Interviewer: The target is redox-active disulfide protein 2 from an unclassified Roseburia, possibly just one domain of it. Its sequence is: MKKELLNVKVVGRGCDKYFELLGIVQKAFHNKKQMVTIEEVNNEKEISRLGIRQMPALLVDGRMVVQGTTFETGMVMNALKEM

The starting design is a 77-residue minibinder: SENFSEEEEAFLEQQRRPLAKTIIILHFRRAKKGASVESIKKDVLKEFREVFGKDGDALMKLYRGIFEETAKAAMAQ

Predicted structure:
């Protein structure tokens, strides 16, 4: 059984690294034409509720895939392949 | 070789708007000091063509309002 719809959260407060991560994620799923829900999480209450301590963060189906600013495009793309 | 229903195609198309917005934002954030809005617009259009293919020009026109608002916000800084 193949999962076609993913829940993806890109979390941050609008810094440059946030938009870099968001762009990598959006392009990755656009190129695959994959059914996903990409949610931008910028609300302080929701960030706190998710327990995010380093930003930006990337969650896929609730799993923390990236946190902090040390990501690169290839790292993010490889992490998304397993989804 | 994958086929999508009409609802799935509409859903995928809705995701083009957020991607286009992110592209625009990043071009303004990466722009060198003194870059004109016109030069940034050309760079955005180039990436729209790379990402959206033949639809790039039409999407640049469709999302002109997003471009203008982003430019306005960038200049307020």
């Amino acid at each position: 059984m193949k999962k076609e719809l993913l829940n993806v959260k890109v979390v941050g407060r609008g810094c440059d690294k946030y938009f870099e991560l968001l762009g990598i994620v959006q392009k990755a799923f656009h190129n695959k034409k994959q059914m996903v829900t990409i949610e931008e999480v910028n609300n302080e209450k929701e960030i706190s509720r998710l327990g995010i301590r380093q930003m930006p963060a990337l969650l896929v189906d609730g799993r923390m895939v990236v946190q902090g600013t040390t990501f690169e495009t290839g790292m993010v793309m490889n992490a998304l392949k397993e989804m | 070789s994958e086929n999508f229903s009409e609802e799935e195609e509409a859903f995928l198309e809705q995701q083009r708007r957020p991607l286009a917005k992110t592209i625009i934002i990043l071009h303004f954030r990466r722009a060198k000091k003194g870059a004109s809005v016109e030069s940034i617009k050309k760079d955005v259009l180039k990436e729209f063509r790379e990402v959206f293919g033949k639809d790039g020009d039409a999407l640049m026109k469709l999302y002109r309002g997003i471009f203008e608002e982003t430019a306005k916000a960038a200049m307020a800084q």

Where does it sit?

Designer: Its first two helices lie against a helical stretch of the target, from D16 to H30, with helix 1 also reaching the flanking loops. Every structure and effect here comes from computational prediction, and none is measured. Each round compares a variant with the incumbent, the best design so far.

Interviewer: Binder F4, in the opening loop, rests against target K33. Verdict on F4E?

Designer: Neutral in the prediction, so the incumbent stays. The glutamate finds no lasting partner, which suggests the ring's contact contributes little.

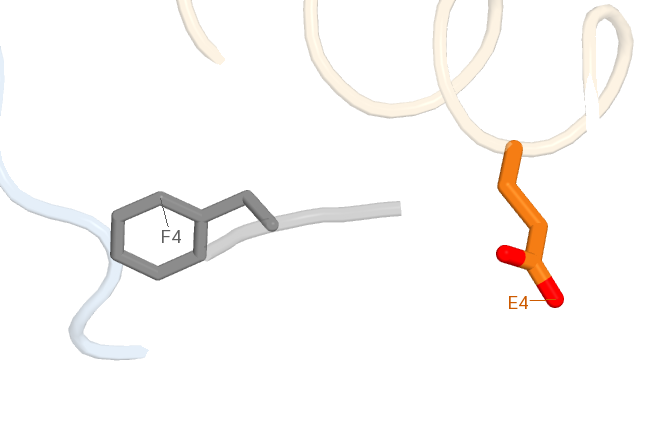
F4E, with the old binder laid onto the new pose: old side chains are gray, new ones orange and target residues blue, though none is near enough to appear here. Dashes in these pictures mark polar contacts in a single prediction; only those that persist from model to model count as bonds in the text.

Interviewer: Binder E2 has no steady partner, while in helix 1, R16 grazes target H30 and I23 meets target K27. Do E2M, R16N and I23A together make a weaker binder?

Designer: Yes, predicted weaker. M2 reaches target N31 and N16 still grazes target H30, but A23 loses contact. Shrinking that side chain may cost packing, though the swaps can't be separated.

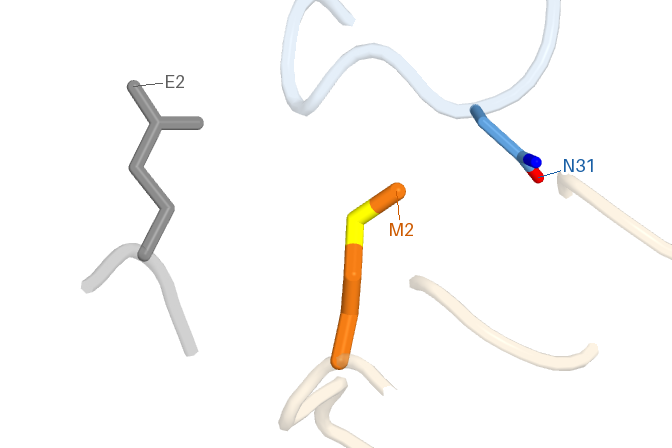
E2M near target N31, with the old binder laid onto the new pose.

Interviewer: Binder L12 touches target K33 and M35, R16 brushes target H30, and E47, in helix 2, forms a salt bridge with target K27. Would L12I, R16V and E47Q hurt the grip?

Designer: Yes, predicted binding weakens sharply, and no reliable pose emerges. Losing the charge pair could matter, as could putting two beta-branched residues into a helix.

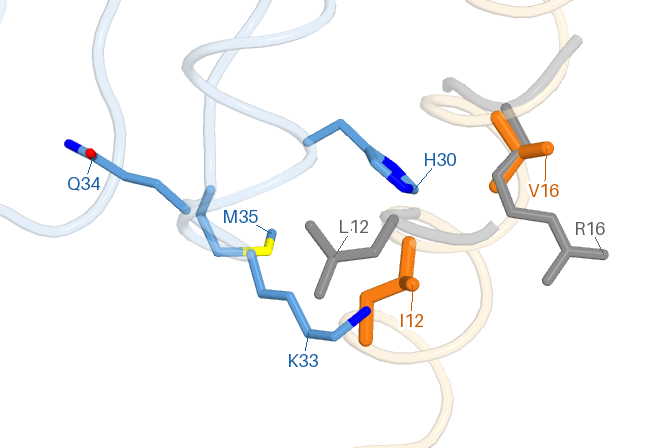
L12I and R16V laid onto the earlier pose, beside target H30, K33, Q34 and M35.

Interviewer: In helix 2, binder V51 hydrogen-bonds through its backbone to target H30. Verdict on V51P?

Designer: Detrimental, as modelled. That bond survives, but binder I23 leaves target K27. Proline may strain the helix, outweighing new contacts with target N31 and K33.

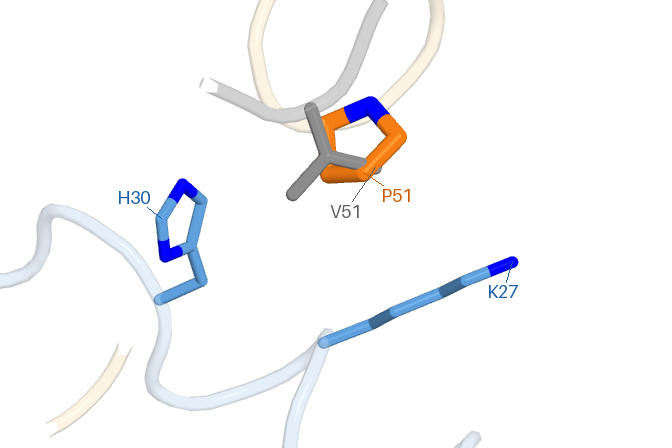
V51P beside target K27 and H30.

Interviewer: Back to binder F4, against target K33. Does F4Y weaken binding?

Designer: No, predicted binding is about the same, and the starting design stays. Tyrosine, like glutamate, makes no lasting contact, so this position seems dispensable.

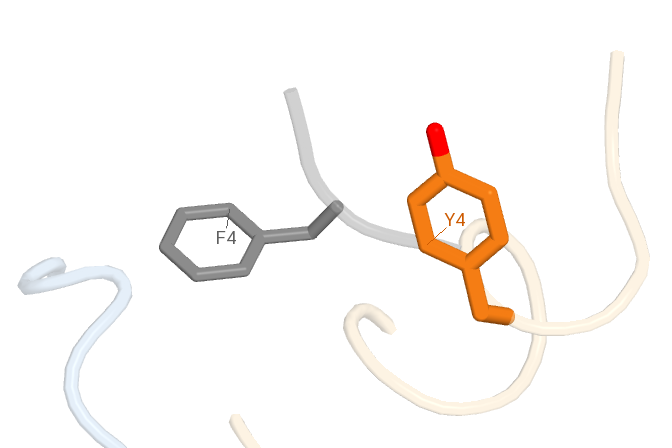
F4Y, with the old binder laid onto the new pose and no target residue close enough to draw.

Interviewer: In helix 1, binder F11 touches target M35 and V36, and L12 touches target K33 and M35. Binder K41, in helix 2, has no steady partner. Would F11N, L12F and K41R hurt the grip?

Designer: No, they are predicted to improve it, and all three enter the new incumbent. N11 keeps target M35 and hydrogen-bonds to the backbone of target V36. F12 lies against target N31 and K32, R41 stays unengaged, and binder P18 gains a backbone bond to target Q26. Asparagine's amide plausibly suits the exposed loop backbone, but no swap earns the credit alone.

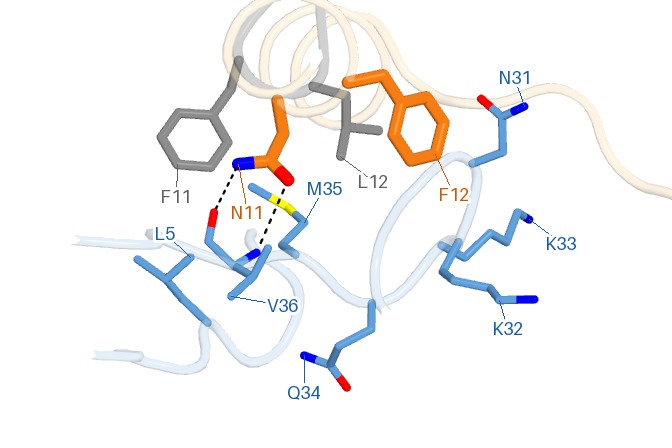
F11N and L12F beside target L5 and N31 through V36.

Interviewer: Binder E2 has no regular contact. In helix 1, L19 lies against target Q26 and H30, while R29 bonds to the target's G14 backbone, pairs with its D16 and touches its F19. Verdict on E2L, L19R and R29P?

Designer: Strongly detrimental in the prediction, with no trustworthy pose to inspect. Proline removes the arginine's charge and may distort the helix, though the other swaps could contribute.

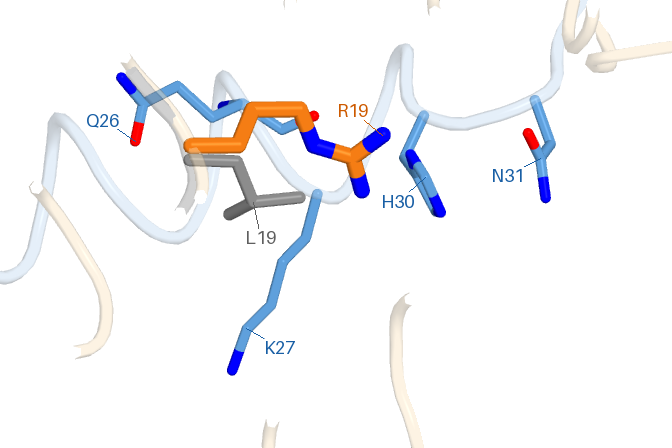
L19R laid onto the earlier pose, near target Q26, K27, H30 and N31.

Interviewer: Binder P18, within helix 1, has that backbone bond to target Q26. Does P18G make a weaker binder?

Designer: No, a stronger one by prediction, and it becomes the incumbent. G18 keeps the bond. Binder F12 now meets target Q34 and M35, and binder Q15 bonds to the target's Q34 backbone, although some contacts go, including binder V51's bond to target H30. Removing proline may let the helix settle against the target loop.

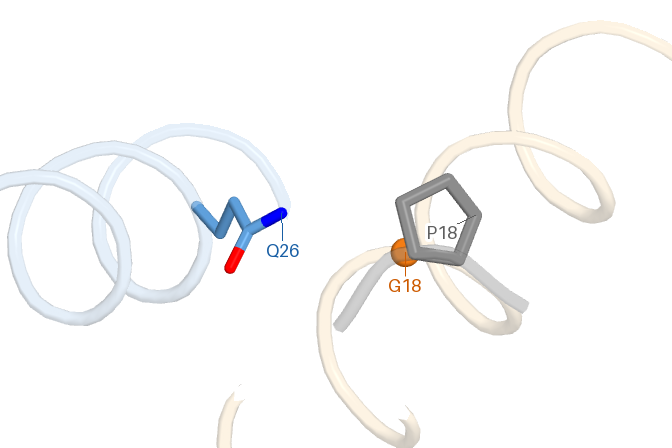
P18G beside target Q26.

Interviewer: Binder N11 touches target M35 and bonds to target V36, F12 covers target K33 through M35, and R30 pairs with target E20. Would N11L, F12Y and R30L hurt the grip?

Designer: Yes, they are expected to weaken it. L11 touches the same residues without the hydrogen bond, Y12 keeps only target M35, and L30 rests against target D16. Trading polar partnerships for greasy contact may be the cost.

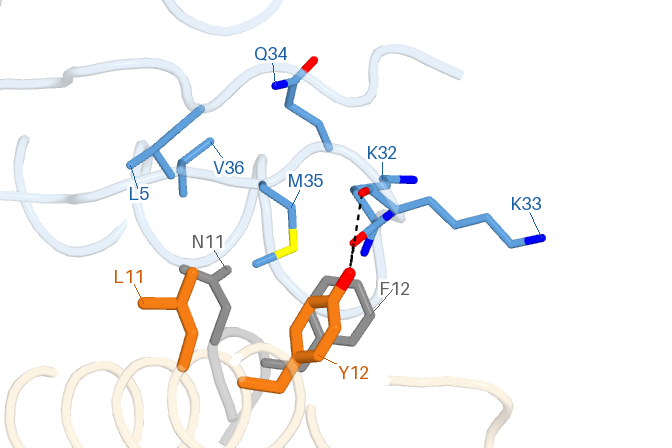
N11L and F12Y beside target L5 and K32 through V36.

Interviewer: Binder T22, in helix 1, nestles against target L22 and hydrogen-bonds to target Q26. Verdict on T22L?

Designer: Highly detrimental, as computed. Leucine touches target F19 and L22 but has no hydroxyl for target Q26. Binder G18 loses its bond there too, and binder R30 loses its salt bridge. The spot seems to need something small and polar.

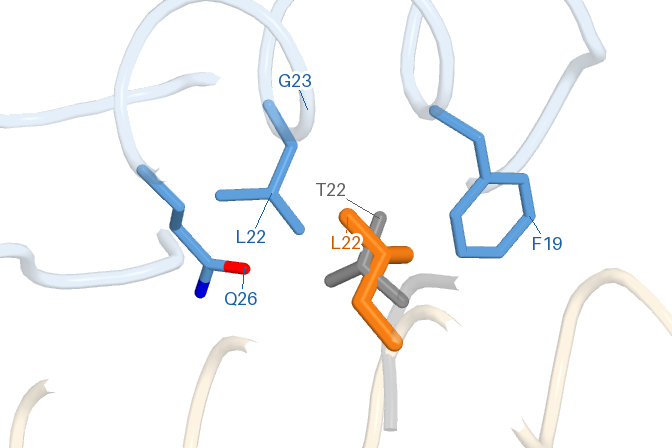
T22L among target F19, L22, G23 and Q26.

Interviewer: Binder L19 lies across target Q26, K27 and H30. Does L19Q weaken binding?

Designer: Yes, the prediction is weaker. Glutamine adds a hydrogen bond to target H30 but leaves target K27, which also loses its salt bridge with binder E47. Leucine may help hold that lysine in place.

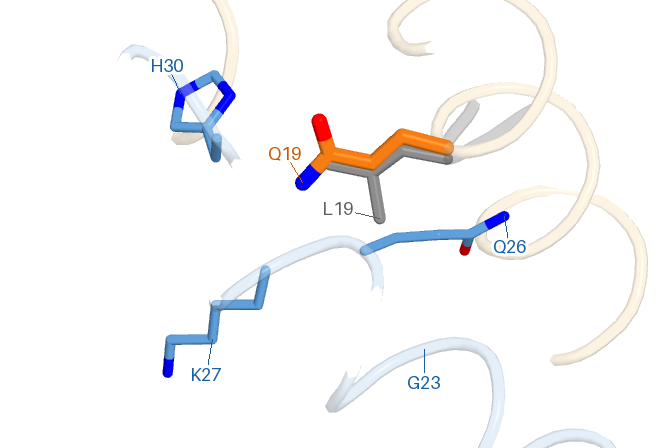
L19Q beside target G23, Q26, K27 and H30.

Interviewer: Binder E47 pairs with target K27 in the incumbent. Would E47F hurt the grip?

Designer: Yes, modelled binding falls steeply. The ring lands on target F19, L22 and G23, the pose shifts, and binder N11 loses its bond to target V36. New hydrophobic contact apparently can't replace a charge pair that helps align the binder.

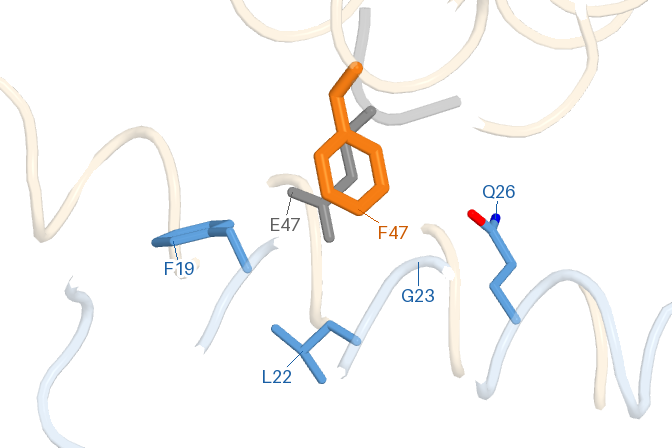
E47F near target F19, L22, G23 and Q26, with the old binder laid onto the new pose.

Interviewer: Return to binder L19, against target Q26, K27 and H30. Verdict on L19P?

Designer: Severely detrimental in the prediction, and the pose is too uncertain to read. Proline lacks the backbone hydrogen a helix relies on, so it probably disrupts helix 1 in the middle of the interface.

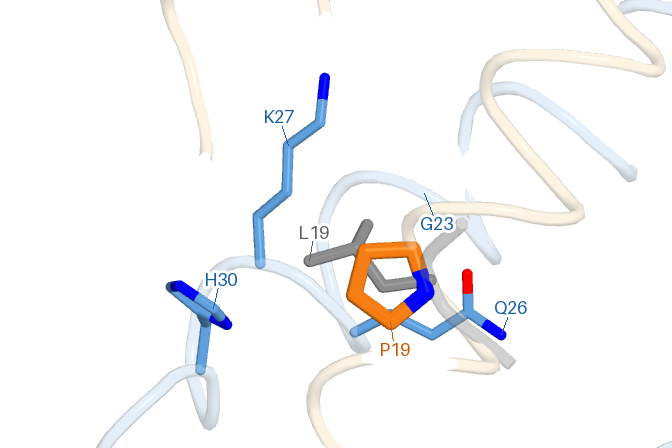
L19P beside target G23, Q26, K27 and H30.

Interviewer: Binder T22 touches target L22 and bonds to target Q26. Does T22Q make a weaker binder?

Designer: Yes, predicted far weaker. Glutamine touches target L22 and G23 but misses the bond to target Q26. Binder G18's bond and binder E47's salt bridge also go. Polarity alone seems insufficient: like leucine, glutamine is probably too long.

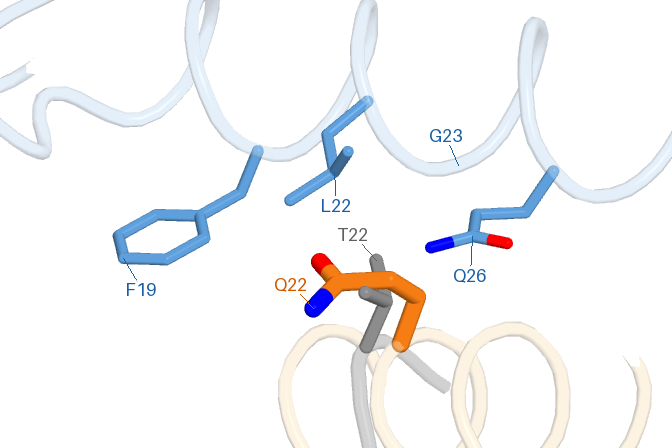
T22Q among target F19, L22, G23 and Q26.

Interviewer: Binder E7, early in helix 1, touches target M35, and G18 bonds to target Q26. Binder M60, in helix 3, has no steady partner. Would E7A, G18N and M60F hurt the grip?

Designer: Yes, computed binding weakens. A7 only skims target M35, N18 keeps the backbone bond, and F60 stays unengaged. These contacts don't clearly explain the decline.

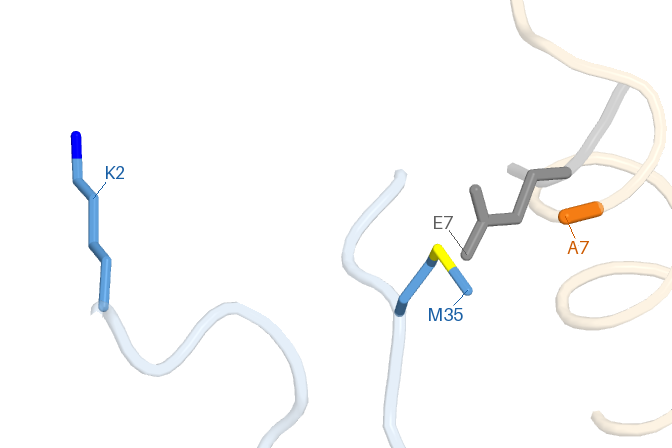
E7A near target K2 and M35.

Interviewer: Take binder E7 alone, with its contact to target M35. Verdict on E7G?

Designer: Neutral, as predicted, so the incumbent keeps E7. Glycine gives up the contact at no evident cost. That hints that the previous round's decline comes from G18N or M60F, though neither is isolated.

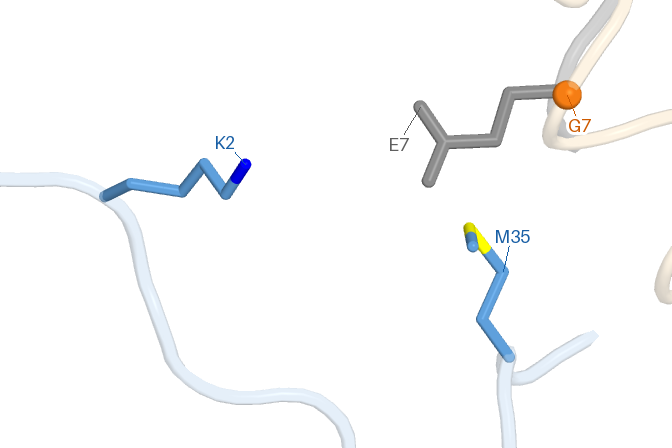
E7G near target K2 and M35.

Interviewer: Binder I25, in helix 1, leans on target F19. Does I25F weaken binding?

Designer: Yes, it is modelled as weaker. The new ring hardly reaches target F19, and binder T22 parts from target L22. The bulkier side chain likely fits less snugly than isoleucine.

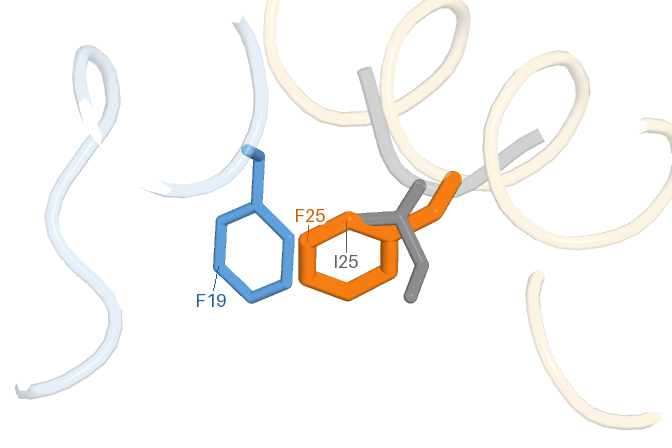
I25F beside target F19.

Interviewer: Would L19R on its own hurt the grip, given the leucine's contacts with target Q26, K27 and H30?

Designer: Yes, it is predicted to weaken it. Arginine keeps those neighbors and bonds to target H30, but binder R30 and E47 lose their salt bridges, and binder T22 leaves target L22. As with glutamine, an added hydrogen bond seems not to repay the disturbance nearby.

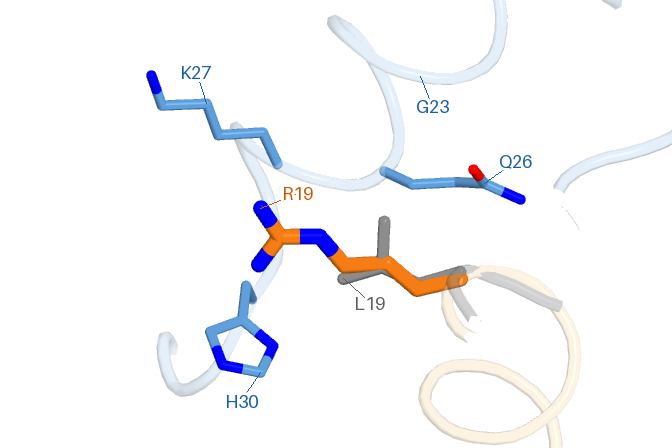
L19R beside target G23, Q26, K27 and H30.

Interviewer: Binder G18 bonds to target Q26, R29 engages target G14, D16 and F19, and F52, in helix 2, rests on target H30. Verdict on G18L, R29N and F52Q?

Designer: Detrimental, by prediction. L18 keeps the backbone bond and Q52 hydrogen-bonds to target H30, but N29 merely brushes target D16 and F19. Losing arginine's reach and charge is a plausible cause, though the swaps come together.

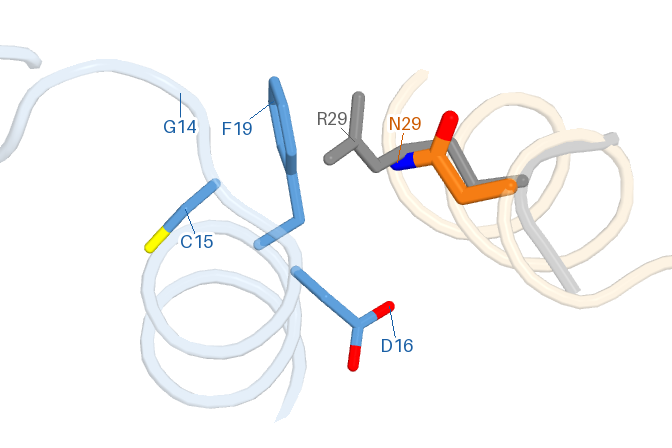
R29N beside target G14, C15, D16 and F19.

Interviewer: Which design is best overall?

Designer: The incumbent carrying F11N, L12F, K41R and P18G. It is predicted to bind far better than the start, with a confidently modelled interface. Its sequence is: SENFSEEEEANFEQQRRGLAKTIIILHFRRAKKGASVESIRKDVLKEFREVFGKDGDALMKLYRGIFEETAKAAMAQ

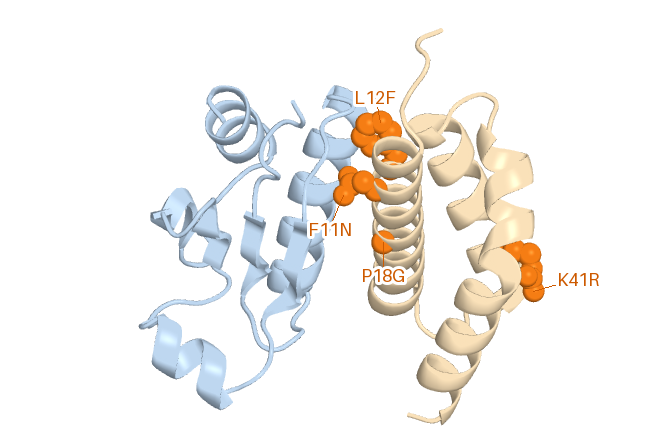
The final complex, with the target pale blue, the binder pale orange and side chains that differ from the start as orange spheres.

Interviewer: What does this target want from a binder?

Designer: The predictions favor a closely fitted helix 1. At its center are leucine at binder position 19, across target Q26, K27 and H30, a small hydrogen-bonding threonine at 22 for target Q26, and isoleucine at 25 against target F19. Glycine is favored over proline at binder position 18.

Around that center, they favor complementary charges, most clearly binder E47 for target K27. Binder R29 for target D16 and R30 for target E20 also look useful, as do binder N11 and F12 along the target's K33 to V36 loop, though that evidence comes from combined swaps. Binder positions 4 and 7 appear tolerant.

They disfavor proline at binder positions 19 and 51, long polar side chains at 19, extra bulk at 22 or 25, and an aromatic ring in place of the charge at 47.